Interviewer: An exposed isoleucine sits amid the strands of this site on a TF-B3 domain-containing protein from Lolium, and our binder is a nanobody.

The target sequence is: MEMAYQEAISMKEELRRSSGDPIFVKSMMQSNVTGGFWLGLPTEFCRKNLPVHDTAITLVDEAEAGTAAFYLAAKTGISAGWRRFVLEHGLVQGDCVVFQLIHPIIFKVYIVRQQ

The starting nanobody is: DVQLQESGGGLVQAGGSLRLSCAASGSSISSYLAGWWRQAPGKEREFVARIVYGGYTNLADSVKGRFTISIDSAENTLALQMNRLKPEDTAVYYCFAQRVRFYWGQGTQVTVSS

How do they meet?

Designer: That isoleucine is the target's I102, and the binder's L33, R50 and V52 gather around it. The binder's CDR3 reaches a nearby helix. All structures and binding changes here are a model's predictions, not observations. Numbering runs sequentially along each chain, and every change is in the binder.

Interviewer: Take R50->S + Y56->D + V100->L. In CDR2, R50 forms a salt bridge with the target's D21 and hydrogen-bonds to the I102 backbone, while Y56 lies against the target's H103 and I106. V100, in CDR3, meets the target's Y110.

Designer: Computed binding goes down sharply, and the mutant has no reliable placement. Losing both a charge pair and an aromatic contact could explain that, but the changes can't be separated.

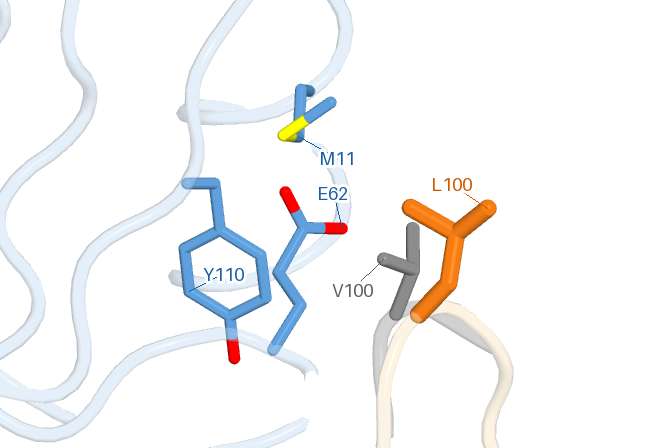
V100->L overlaid on the earlier design's pose near the target's M11, E62 and Y110, with the old side chain gray, the new one orange and target residues blue. Here and below, any dashes link polar atoms that lie close in one sampled model; some don't hold up in repeat predictions, and the text doesn't count them.

Interviewer: What about Y56->F + R99->F + V100->Y? Y56 and V100 have those same partners, and R99 in CDR3 grazes the target's L15 and Y110.

Designer: It is expected to be a weaker binder, and its position is uncertain. The new rings may crowd CDR3, or the Y56 hydroxyl may matter.

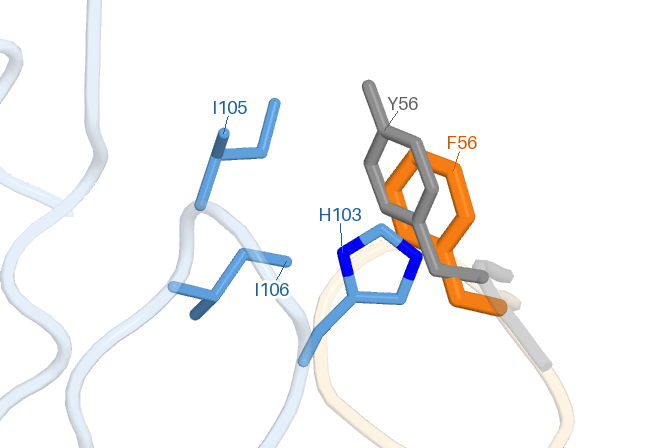
Y56->F beside the target's H103, I105 and I106.

Interviewer: And L33->I + Y53->L? L33 in CDR1 touches the target's I102, and Y53 in CDR2 covers its T58, V60 and G66.

Designer: This mutant is far inferior by the score, with no dependable binding arrangement. Leucine may cover that patch less well than a flat ring, though either change could be responsible.

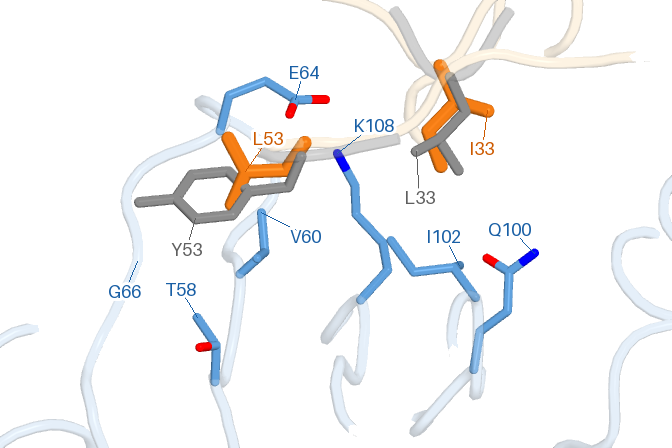
Y53->L + L33->I among the target's T58, V60, G66 and I102.

Interviewer: Consider Y53->W + R99->N, replacing that same tyrosine and the arginine that brushes the target's L15 and Y110.

Designer: Computed binding goes up, making this the best design so far. W53 keeps the tyrosine's contacts and adds a hydrogen bond to the target's E64 backbone, while N99 stays peripheral. Tryptophan's broad ring and NH donor plausibly suit the patch, but N99 may contribute too.

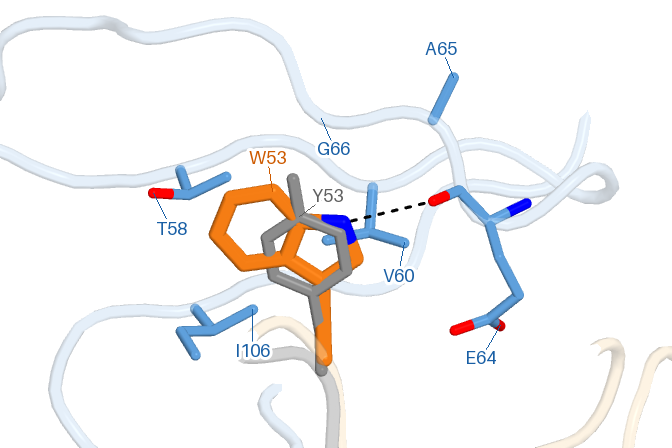
Y53->W by the target's T58, V60, E64 and G66.

Interviewer: On that background, L33 rests against the target's I102 and K108. What does L33->I do alone?

Designer: The mutant is expected to be a stronger binder, so I33 is carried forward. It keeps I102 and loses K108, so contacts don't explain the gain. The result suggests Y53->L was the trouble in the earlier pair, although the backgrounds differ.

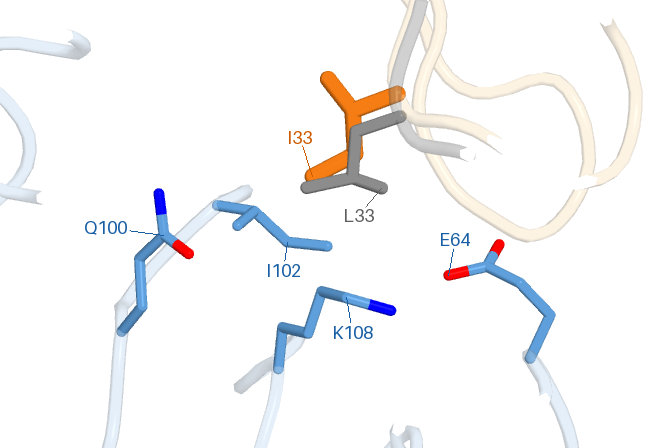
L33->I near the target's I102 and K108.

Interviewer: In CDR3, Q98 hydrogen-bonds to the target's Q100 and Y110, and F102 leans on its helix at L15, S18 and S19. How does Q98->A + F102->K fare?

Designer: Computed binding goes down steeply, and the model can't settle on a complex. Alanine's side chain cannot make those bonds, and lysine puts a charge where a ring met leucine. Either could hurt.

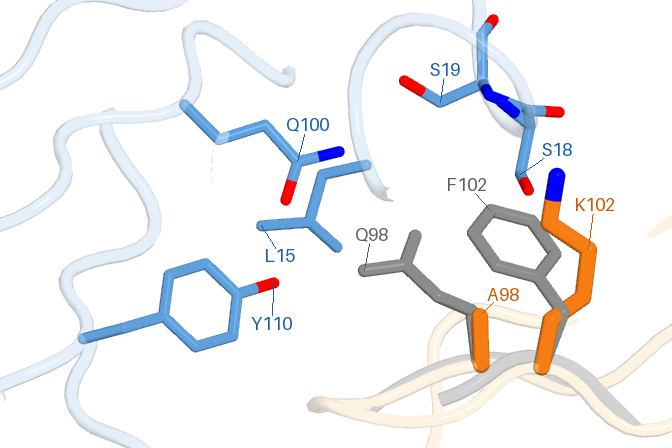
F102->K + Q98->A overlaid on the earlier pose, with the target's L15, S18, S19, Q100 and Y110.

Interviewer: What of S31->T + T57->H? S31 in CDR1 skims the target's E64, and T57 in CDR2 has no lasting partner.

Designer: It is about level by the score, so neither is kept. T31 still skims E64, and H57 just reaches the target's H103. Such glancing contacts probably add little.

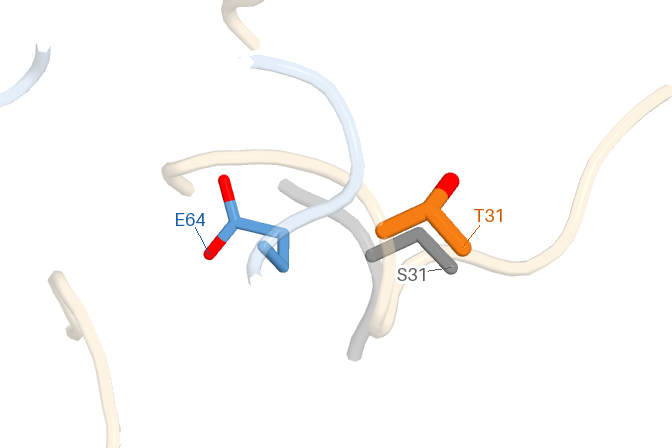
S31->T next to the target's E64.

Interviewer: Then S31->K + G54->R + T57->H? S31 is near the target's E64, while G54 and T57, both in CDR2, make no consistent contact.

Designer: This mutant is superior by the score and becomes the best design so far, with all three changes. K31 only grazes E64, R54 has no regular partner, and H57 brushes H103. Added positive charge near the acidic E64 might help at a distance, but no salt bridge appears and no single change earns the credit.

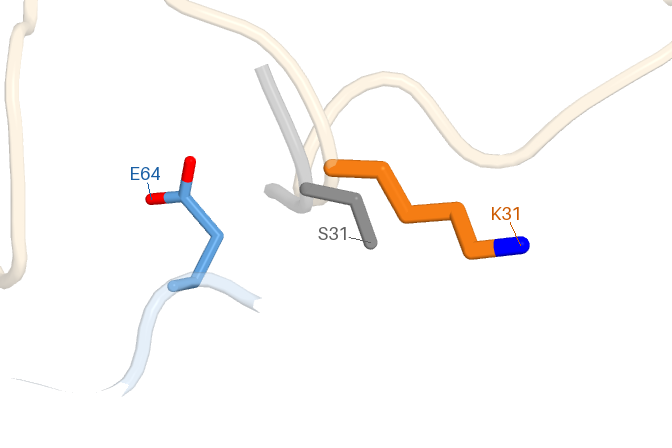
S31->K next to the target's E64.

Interviewer: How about R54->K, at that position without a regular partner?

Designer: Computed binding is essentially unchanged, and R54 stays. Lysine finds no firm contact either. Both are positive, so this doesn't test whether the charge matters.

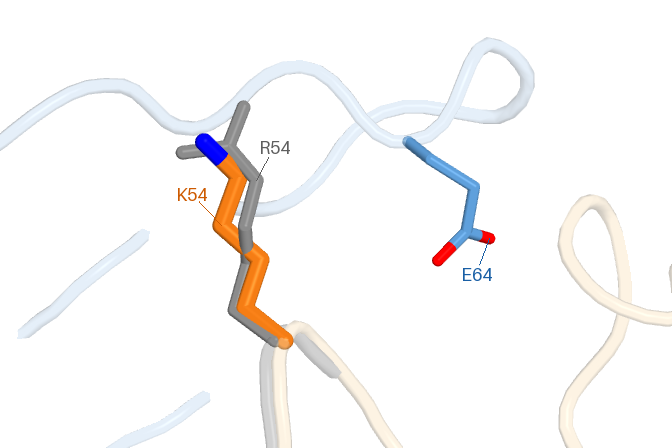
R54->K shown with the target's E64.

Interviewer: Now K31->S + N58->S. K31 skims the target's E64, and N58 in CDR2 lightly touches its I102 and H103.

Designer: Expect a weaker binder. S31 still skims E64, while S58 loses touch with the target. The cost could lie in the missing charge or the missing asparagine.

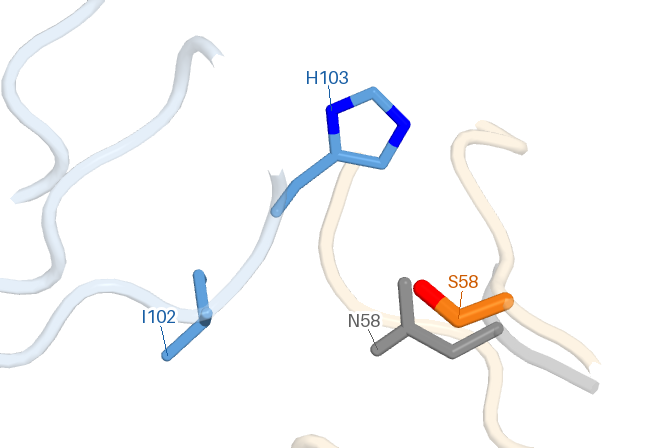
N58->S near the target's I102 and H103.

Interviewer: What happens with W53->Y + V100->L? W53 covers the target's T58, V60, E64 and G66, bonding to the E64 backbone, and V100 now meets its M11 and Y110.

Designer: The mutant is inferior by the score. Y53 bonds to the G66 backbone instead and reaches I106, and L100 keeps valine's partners. Elsewhere, the binder's Q98 loses its bond to the target's Q100, and its F102 leaves the target's L15. That hints at a displaced CDR3.

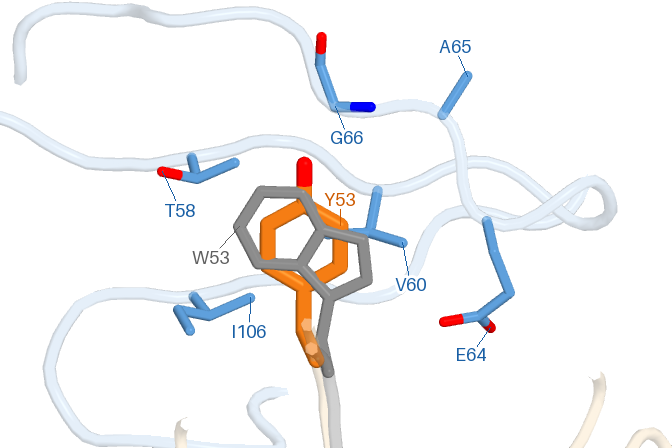
W53->Y by the target's T58, V60, E64, G66 and I106.

Interviewer: And V100->L by itself, against the target's M11 and Y110?

Designer: Computed binding goes down. Leucine gains the target's L15, but the same Q98 and F102 contacts vanish, and R50 no longer lies against I102. The longer side chain seems to push its neighbours out of place. It could also account for the previous result without any penalty from tyrosine.

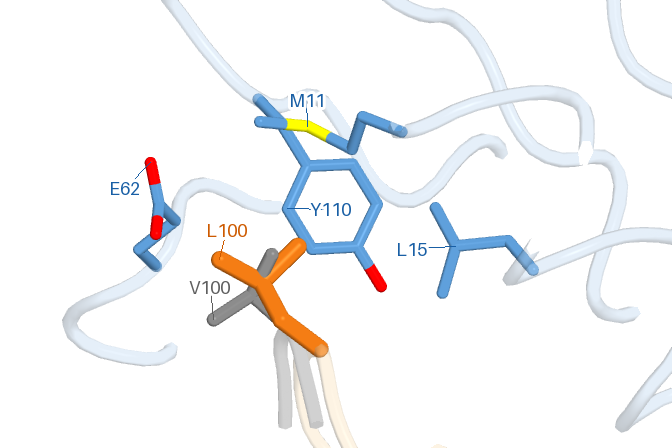
V100->L among the target's M11, L15 and Y110.

Interviewer: R50->V replaces the arginine that pairs with the target's D21 and holds I102 through packing and a backbone bond. What follows?

Designer: A much weaker binder is expected, with no trustworthy pose. Valine is short and uncharged and can supply neither polar interaction. As a lone change, it points to R50 as an anchor.

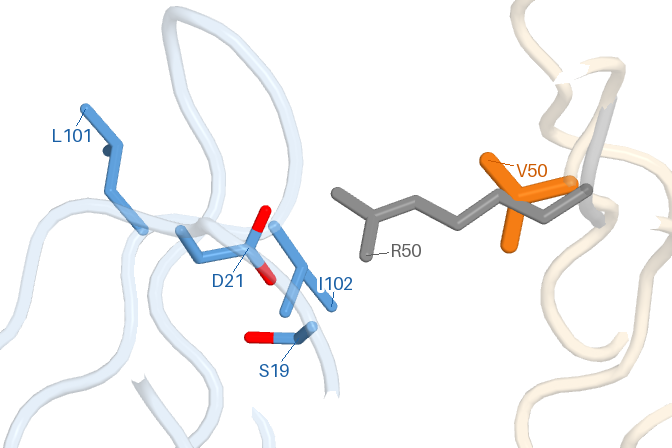
R50->V overlaid on the earlier pose, near the target's D21 and I102.

Interviewer: Take V52->D + N99->R + V100->L. V52 in CDR2 touches the target's I102, N99 grazes its L15 and Y110, and V100 sits against M11 and Y110.

Designer: By the score it is far inferior, and its placement is unresolved. Aspartate against a hydrophobic isoleucine is probably costly, but L100 is already unfavorable alone and R99 may play a part.

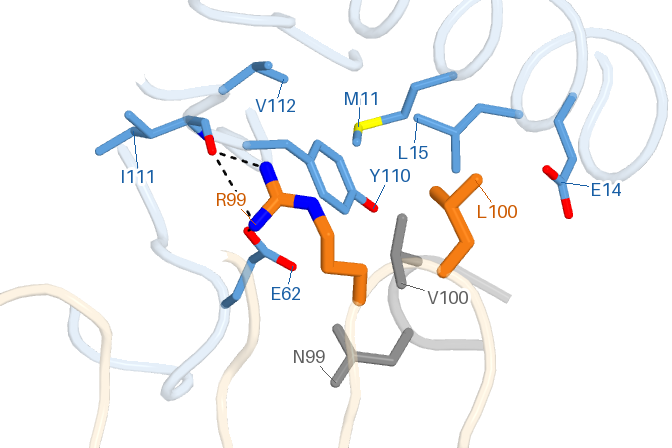
V100->L + N99->R near the target's M11, E14, L15 and Y110.

Interviewer: What about W53->G + F102->K? One ring covers the target's patch around V60, and the other its helix around L15.

Designer: Computed binding goes down heavily, with no convincing complex. Removing aromatic packing from both areas is the likely cause, though their shares are unknown.

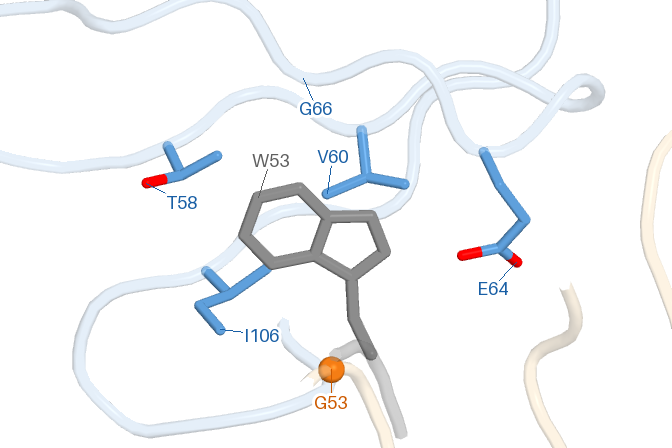
W53->G by the target's T58, V60, E64 and G66.

Interviewer: And N58->F, where asparagine only brushes the target's I102 and H103?

Designer: It is expected to be a far weaker binder. F58 makes no persistent contact, and losing so light a touch hardly explains the drop. The serine mutant also fared worse, albeit alongside another change, so asparagine may help shape this part of CDR2.

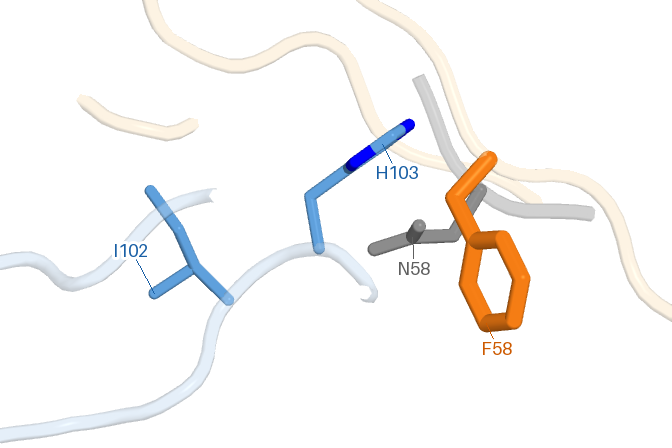
N58->F near the target's I102 and H103.

Interviewer: Consider R50->I + F102->Q. The arginine holds the target's D21 and I102, and the phenylalanine lies along its L15, S18 and S19.

Designer: This mutant is greatly inferior by the score, and the model cannot place it with confidence. Like valine, isoleucine can't form the salt bridge, which may be explanation enough. Glutamine's own effect remains unclear.

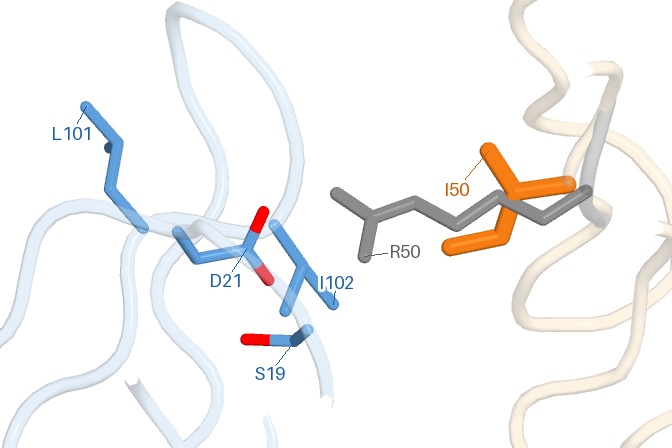
R50->I overlaid on the earlier pose, near the target's D21 and I102.

Interviewer: Which design comes out best overall?

Designer: The one carrying S31->K + L33->I + Y53->W + G54->R + T57->H + R99->N. It is expected to be a much stronger binder than the start, and its interface is modelled with confidence. Its framework R45 also hydrogen-bonds to the backbone of the target's R17 and S18.

Its sequence is: DVQLQESGGGLVQAGGSLRLSCAASGSSISKYIAGWWRQAPGKEREFVARIVWRGYHNLADSVKGRFTISIDSAENTLALQMNRLKPEDTAVYYCFAQNVRFYWGQGTQVTVSS

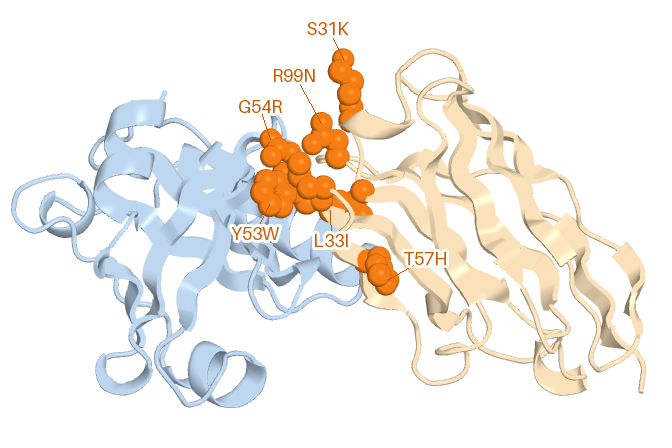
The final complex, with the target pale blue, the binder pale orange and side chains that differ from the start as orange spheres.

Interviewer: So what does this target want from a binder?

Designer: The predictions favor arginine at binder position 50, pairing with the target's D21 and bonding to its I102 backbone. Around I102 they favor compact hydrophobic side chains, isoleucine at 33 and valine at 52. Position 53 suits a broad aromatic, with tryptophan covering the target's T58, V60 and G66 and bonding to the E64 backbone.

The best design also keeps Y56 against the target's H103 and I106, Q98 bonded to its Q100 and Y110, and F102 on its helix, though these are only ever changed alongside other residues. Valine fits binder position 100, asparagine is preferred at 58, and positive charge at 31 or 54 may help.

The predictions argue against aliphatic replacements for R50, leucine at 100 and phenylalanine at 58. Less directly, they discourage removing the rings at 53 and 102 or putting charge on the hydrophobic contacts.